# Reading a binder against a DUF7344 domain, one mutation at a time

Let's start with the target's surface. The patch our binder covers has a greasy center, built from L17, F18, V21, A22 and L108. Around it sit charged residues: E24, R26 and K78 on one side, R104 and E107 on the other. The protein is a DUF7344 domain-containing protein from Natranaeroarchaeum, and the stretch we work with is this.

Target sequence: MTTNTPSDSATAPPEELFGAVASEPRQVALRAIAATEDRPIELEHLAERVAGELHVGGATMTEAERVRIALHHNHLPKLEESGLIRYDEDGKTVDVAGNGLDRRVLELIEPTGMAD

The binder is a 66-residue minibinder: a leading loop, then two helices that lie against that patch.

Starting binder: SALFDDIEDPSQLTPRQVRNVRRLRRNLRRVIEREIRKGAGSALARYLLRVAKAMYRYSLRILAAN

Modelled complex:
Amino acid sequence: MTTNTPSDSATAPPEELFGAVASEPRQVALRAIAATEDRPIELEHLAERVAGELHVGGATMTEAERVRIALHHNHLPKLEESGLIRYDEDGKTVDVAGNGLDRRVLELIEPTGMAD
Amino acid sequence: SALFDDIEDPSQLTPRQVRNVRRLRRNLRRVIEREIRKGAGSALARYLLRVAKAMYRYSLRILAAN
């Protein structure tokens, strides 16, 4: 987890990591990816999980589609640029990148009981 | 523009987004303190201290904007 590791398991510059994980939709996506044992995850399935977390009472199909579009065009590319995930844009599947989702990094984005 | 690109401009954060940034700061502090207790020279602790510095500078921009 350093900037001195230039291989496929890259670690982002600190400012880039902060920017990537500061967004609530990206935090929800990262937690969903980390919680899934089946790899890689299909974009459609990830979008349904993220939309469900972001919408009180569950997400409509339209809300899930909007999340899918945002994940595809914005969030997943940003998370991949930061070295946290791998996104197969053509195959529409997502996986972890090397040690990008170390458990101690995941603790940074934990929702707390105080902060709903 | 991007749907969730608001985190890059601290003057435009909603109260929910400010609480989210504060939560990240608290979680980061907890992780760093634990890593320092295990052995202060760890590469992870040093990296996370740099992340905390970036977050602190961002937090100062939020305060200056308000």

One caution: the structures and binding effects here are plausible, but all of them are computed, none measured.

## The leading loop and the first helix

Our first round combines three mutations, F4S+L28R+M55Q. In the starting design, the baseline for now, loop residue F4 packs against the target's A70, L28 on helix 1 against L108, and M55 on helix 2 against F18. Affinity class for F4S+L28R+M55Q: compromised, by prediction, and by a large margin. The model finds no placement it trusts, so we can't read new contacts. Swapping three greasy side chains for polar or charged ones probably hurts, but we can't say which matters most. The baseline stays.

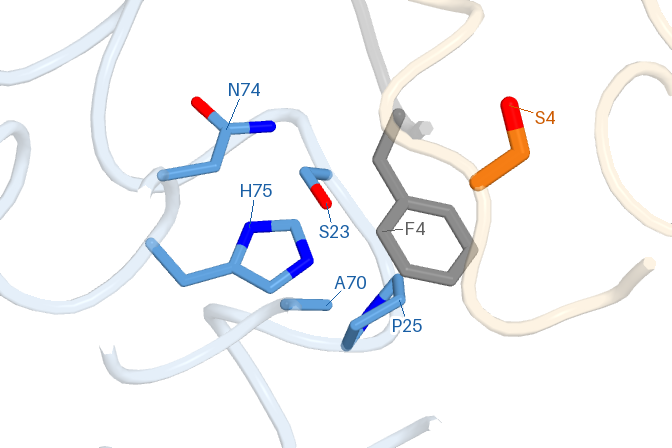
F4S, with the old side chain in gray, the new one in orange and target residues S23, P25, A70, N74 and H75 in blue. The close-ups each come from a single predicted structure, whose polar contacts are dashed; the text follows the consensus of the predictions, so the two can differ.

Next is I7T, also in the loop, where I7 rests on the target's A22. With I7T in place, predicted binding stays about level. T7 finds no steady partner and the pose shifts: the binder's D5 gains a salt bridge with R26, while F4 leaves A70. Perhaps the new charge pair offsets the lost greasy contacts. The baseline is unchanged.

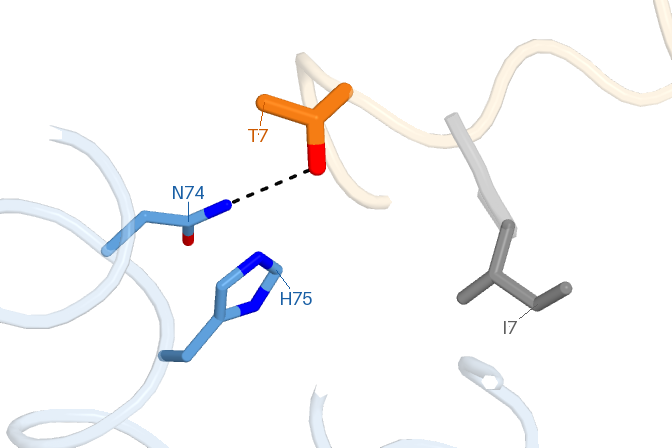
I7T, with the old binder laid onto the new pose, near target residues N74 and H75.

Now D5E, which keeps the charge but lengthens the side chain. D5 forms a salt bridge with the target's K78. For the D5E variant, binding to the target probably persists about unchanged, the model predicts. E5 loses K78, yet in a shifted pose the neighboring D6 pairs with R26, and I7 lets go of A22. One charge pair seems to stand in for another. We keep the baseline.

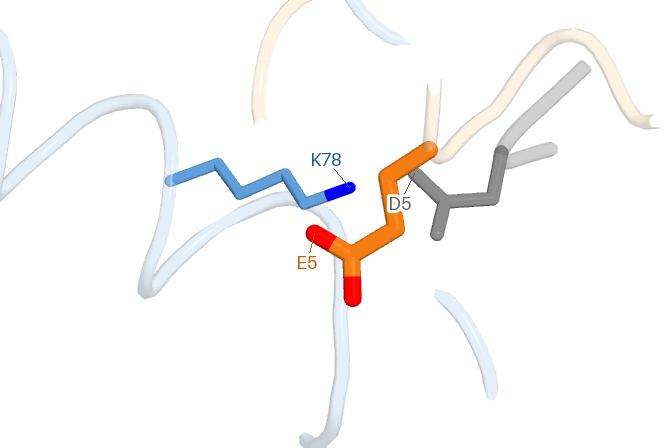
D5E beside the target's K78.

The following round is F4V+D5E+V31K. F4 and D5 we know; V31, on helix 1, packs on the target's E107 and L108. Benchmarked against the baseline, the F4V+D5E+V31K variant ranks lower for predicted binding, a plain loss. Again there is no pose to trust. D5E alone is about neutral, so the trouble probably involves F4V, V31K or the combination, and this round can't separate them. The baseline holds.

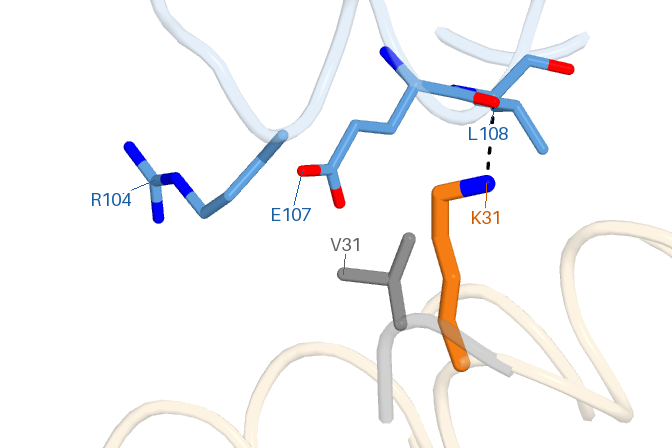
V31K near target residues R104, E107 and L108.

E8Q removes a negative charge from the loop. E8 makes only glancing contact with the target's K78. Here's what E8Q does to this binder: it keeps predicted affinity roughly unchanged. Q8 has no steady contact. The pose shifts, R23 gains an H-bond to the backbone of E110, and F4 and I7 lose A70 and A22. E8 probably had little to lose, though the contacts don't fully explain the tie. The baseline stays put.

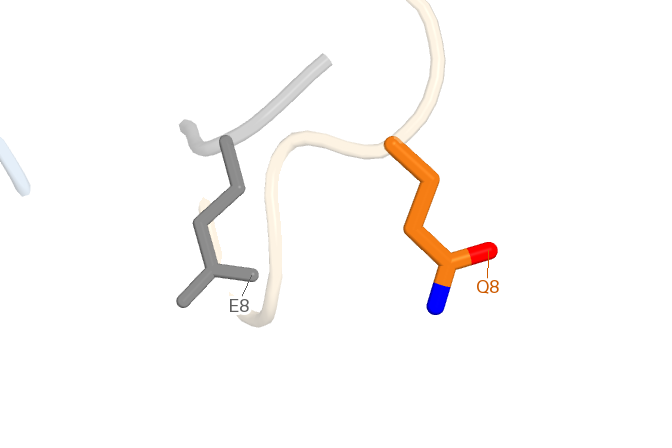
E8Q, with the old binder laid onto the new pose and no target residue close enough to be drawn.

On helix 1, R34K swaps one positive side chain for another. R34 forms a salt bridge with the target's E107. Affinity class for R34K: about unaltered, by prediction. K34 keeps that salt bridge. Around it the pose shifts, with R23 reaching the backbone of E110 and F4 leaving A70. Positive charge is likely what matters opposite E107. The baseline remains the starting design.

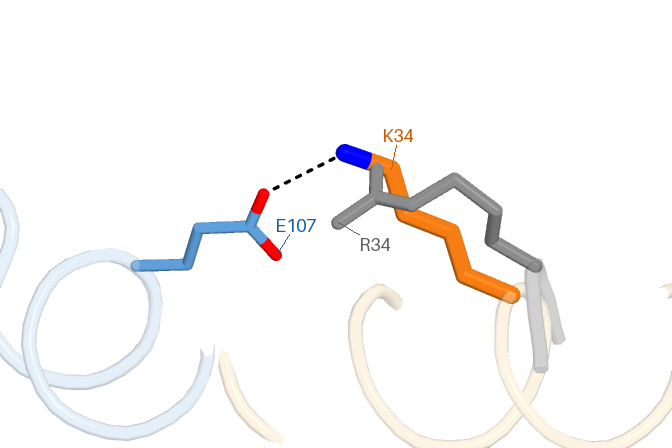
R34K opposite the target's E107.

## Helix 2 at P14, and back to the loop

V51M takes us to helix 2, where V51 packs on the target's P14. With V51M in place, predicted binding rises, and by a lot. M51 still covers P14 and now reaches L17 and F18 too. The pose shifts: Y47 packs on P13, R50 pairs with E15, and I7 gives up A22. The likely reason is that a longer greasy side chain covers more of a greasy patch. V51M is carried forward as the new baseline.

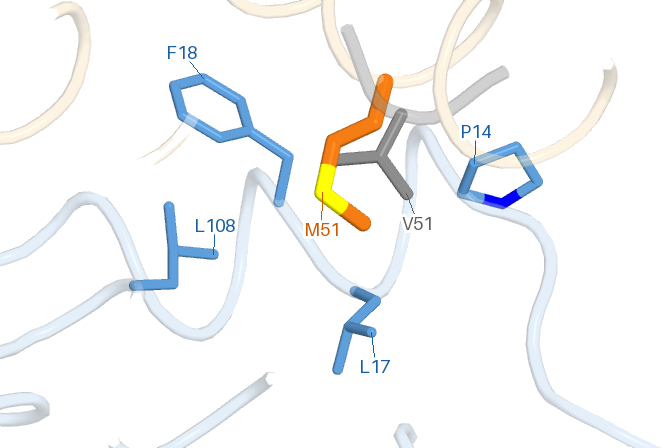
V51M with target residues P14, L17, F18 and L108.

On top of V51M comes L3A+F4Y+I36E. In this baseline, none of the three old residues, two in the loop and one on helix 1, holds a steady target contact. For the L3A+F4Y+I36E variant, binding to the target probably improves, the model predicts. A3 packs on V67, and its backbone H-bonds to H75. Y4 packs on A70 and N74, with a backbone H-bond to S23. D6 pairs with K78, and D5 packs on P25 but sits near the like charge of E24. Y47 loses its contacts with A12, P13 and P14. E36 touches nothing steadily. The better-seated loop may explain the gain, but the credit belongs to the set. All three mutations join the baseline.

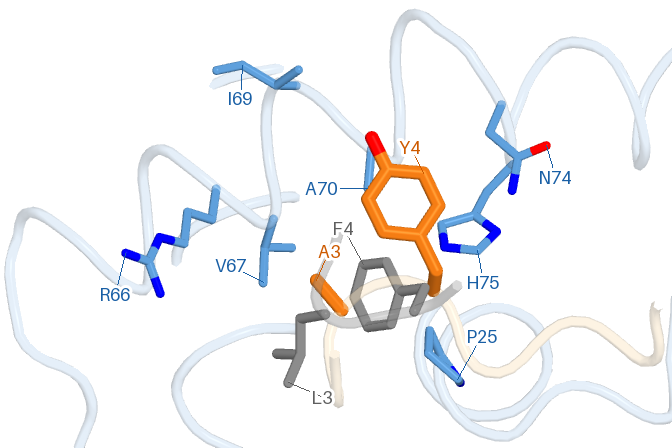
L3A and F4Y with target residues P25, R66, V67, I69, A70, N74 and H75.

## The inner face of helix 1, and its neighbor L44

R23Q removes a positive charge from helix 1. R23 H-bonds to the target's Q27 and packs on P111. Benchmarked against the baseline, the R23Q variant ranks about equally for predicted binding. Q23 H-bonds to the backbone of E110 instead, and R30 gains an H-bond to the backbone of E107. Meanwhile E35 leaves R104, L44 leaves N99 and L48 leaves D102. A polar side chain can probably do this job without the charge. The baseline doesn't move.

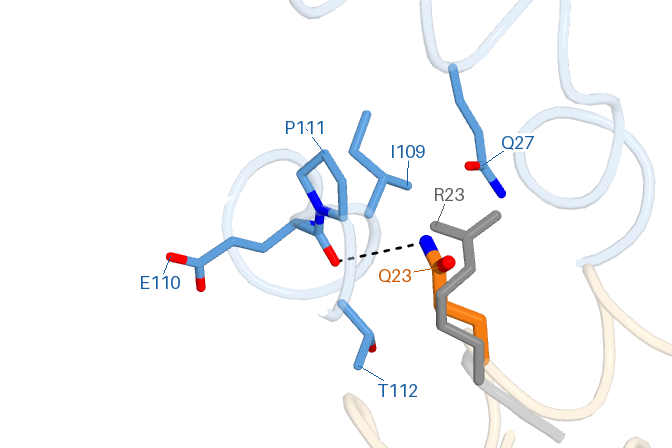
R23Q among target residues Q27, I109, E110, P111 and T112.

L44A trims a side chain at the start of helix 2, where L44 packs on the target's N99. Here's what L44A does to this binder: it lowers predicted affinity, plainly. A44 only grazes R104, and the E35 contact with R104 and the L48 contact with D102 go as well. The smaller side chain likely covers too little surface. We stay with the baseline.

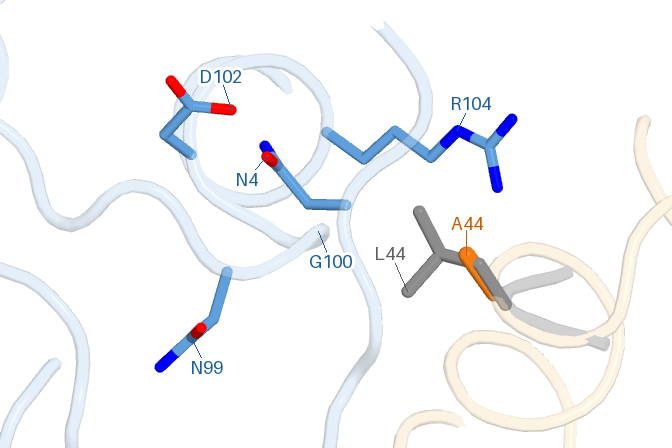
L44A near target residues N4, N99, G100, D102 and R104.

N20V swaps polar for greasy on helix 1. N20 H-bonds to the backbone of the target's A22 and to Q27. Affinity class for N20V: about unaltered, by prediction. V20 packs on A22 instead. R23 pairs with E24 and R26 packs on M114, while Y4 loses its backbone H-bond to S23 and D5 moves away from E24. Greasy contact may simply replace the H-bonds here. The baseline carries on.

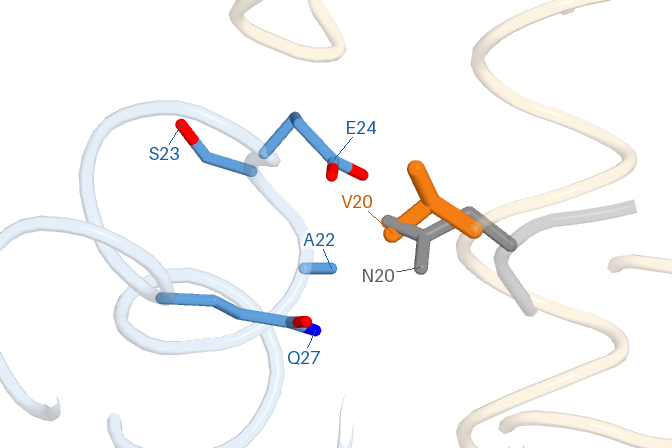
N20V with target residues A22, S23, E24 and Q27.

L24K puts a charge in the middle of helix 1's greasy face. L24 packs on the target's F18, V21, A22 and L108. With L24K in place, predicted binding falls, plainly. K24 still lies along F18, V21 and A22, and H-bonds to the backbone of L108. The pose shifts too: L28 reaches F18, and D5 trades P25 for S23. On paper the contacts look respectable, so the likely cost is burying a charge among greasy neighbors. The baseline keeps L24.

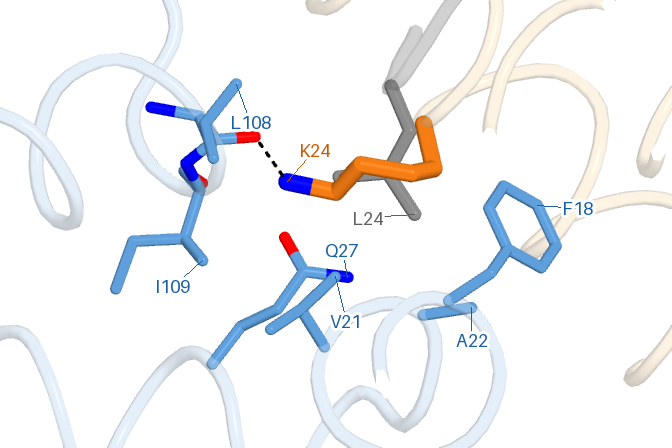
L24K among target residues F18, V21, A22, Q27, L108 and I109.

V31W tests sheer size. V31 packs on the target's E107 and L108. For the V31W variant, binding to the target probably deteriorates, and the predicted drop is large. W31 packs on R104 and E107 and H-bonds to E107, but loses L108. E35, L44 and L48 lose R104, N99 and D102, yet R23Q loses those same three without a predicted penalty, so they can't be the whole story. The bulky ring may simply be too large here. V31 stays.

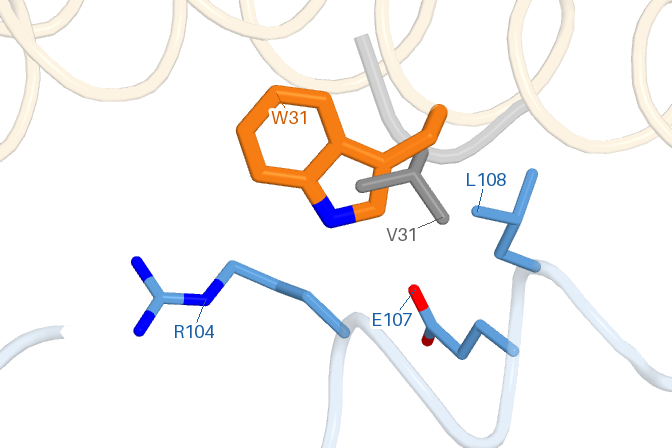
V31W beside target residues R104, E107 and L108.

## Helix 2 beside R104 and L108, and the loop's tip

A52F adds an aromatic ring to helix 2, at a spot where A52 has no steady target contact. Benchmarked against the baseline, the A52F variant ranks higher for predicted binding, a plain gain. F52 packs on R104, V105 and L108. A large greasy side chain probably puts unused surface to work. A52F joins the baseline.

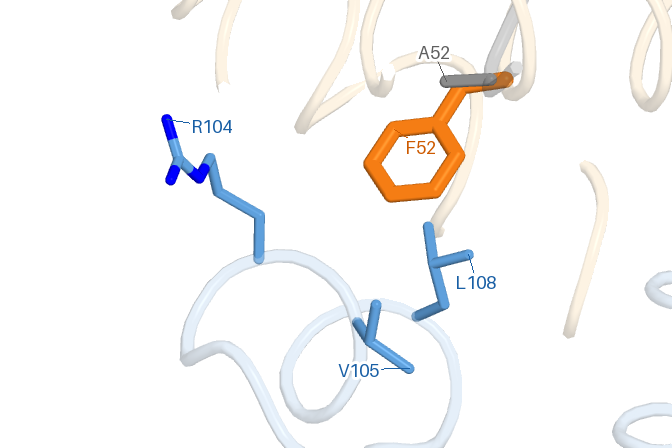
A52F with target residues R104, V105 and L108.

A2P sits near the very start of the loop, where A2 just grazes the target's P25 and L54. Here's what A2P does to this binder: it keeps predicted affinity about unchanged. P2 grazes the same two residues plus H55, and D5 gains an H-bond to the backbone of E24. This edge probably contributes little either way. The baseline keeps A2.

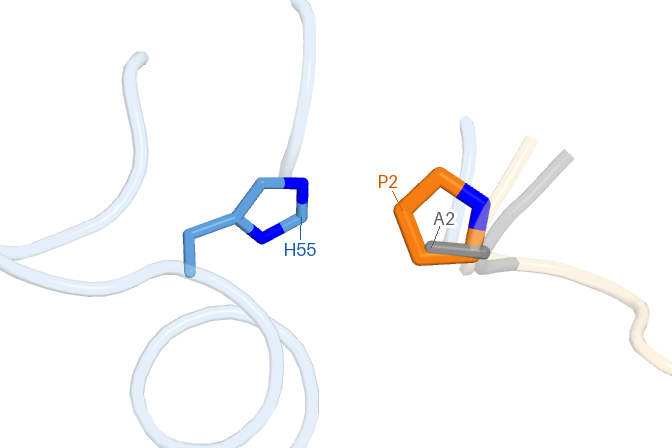
A2P near the target's H55.

F52K returns to helix 2 and replaces the ring that packs on R104, V105 and L108. Affinity class for F52K: compromised, by prediction, and plainly so. K52 holds only L108. E35 leaves R104 and sits near the like charge of E107, while L44 and L48 lose N99 and D102. A positive side chain beside R104 is probably a poor match. F52 stays.

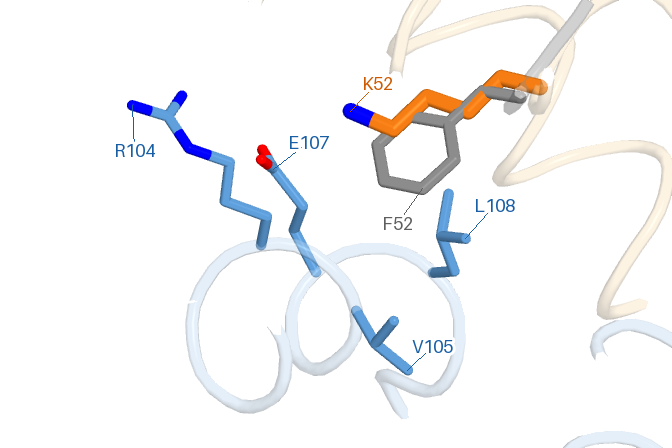
F52K near target residues R104, V105, E107 and L108.

## What this target wants

The overall best is therefore the baseline with V51M, L3A+F4Y+I36E and A52F. It is predicted to bind far better than the starting design, through a confidently modelled interface.

Final binder: SAAYDDIEDPSQLTPRQVRNVRRLRRNLRRVIEREERKGAGSALARYLLRMFKAMYRYSLRILAAN

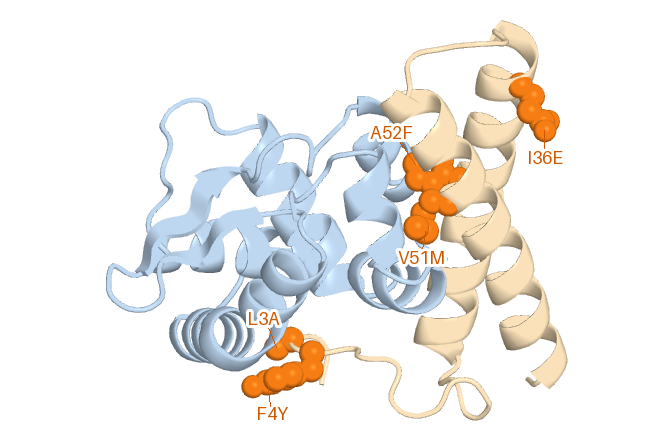
The whole final complex, with the target in pale blue, the binder in pale orange and the side chains that differ from the start as orange spheres.

So what do the predictions favor? First, greasy side chains over the center. Position 24 wants leucine rather than lysine against F18, V21, A22 and L108. Position 51 prefers methionine to valine over P14 and L17. Position 52 favors phenylalanine over both alanine and lysine beside R104, V105 and L108. Position 44 needs leucine's bulk rather than alanine's. L28 and M55 also pack on this surface, but their replacements were tried only together, so their individual weight stays open.

Second, size has limits. At position 31, valine is favored and tryptophan is strongly disfavored; lysine is doubtful, since it was tried only in company.

Third, match the charges at the rim. Arginine or lysine at 34 suits E107, and acidic residues in the loop can pair with R26 and K78. Y4 and A3 seat that loop in the final model, though their gain is shared with I36E.

Other places look forgiving: 2, 20 and 23 in the later designs, and 5, 7 and 8 in the starting one, each accept the single mutation tried at about level predicted binding. What to avoid is a charge in the greasy center, a side chain too small to cover its patch, or one too bulky for its space.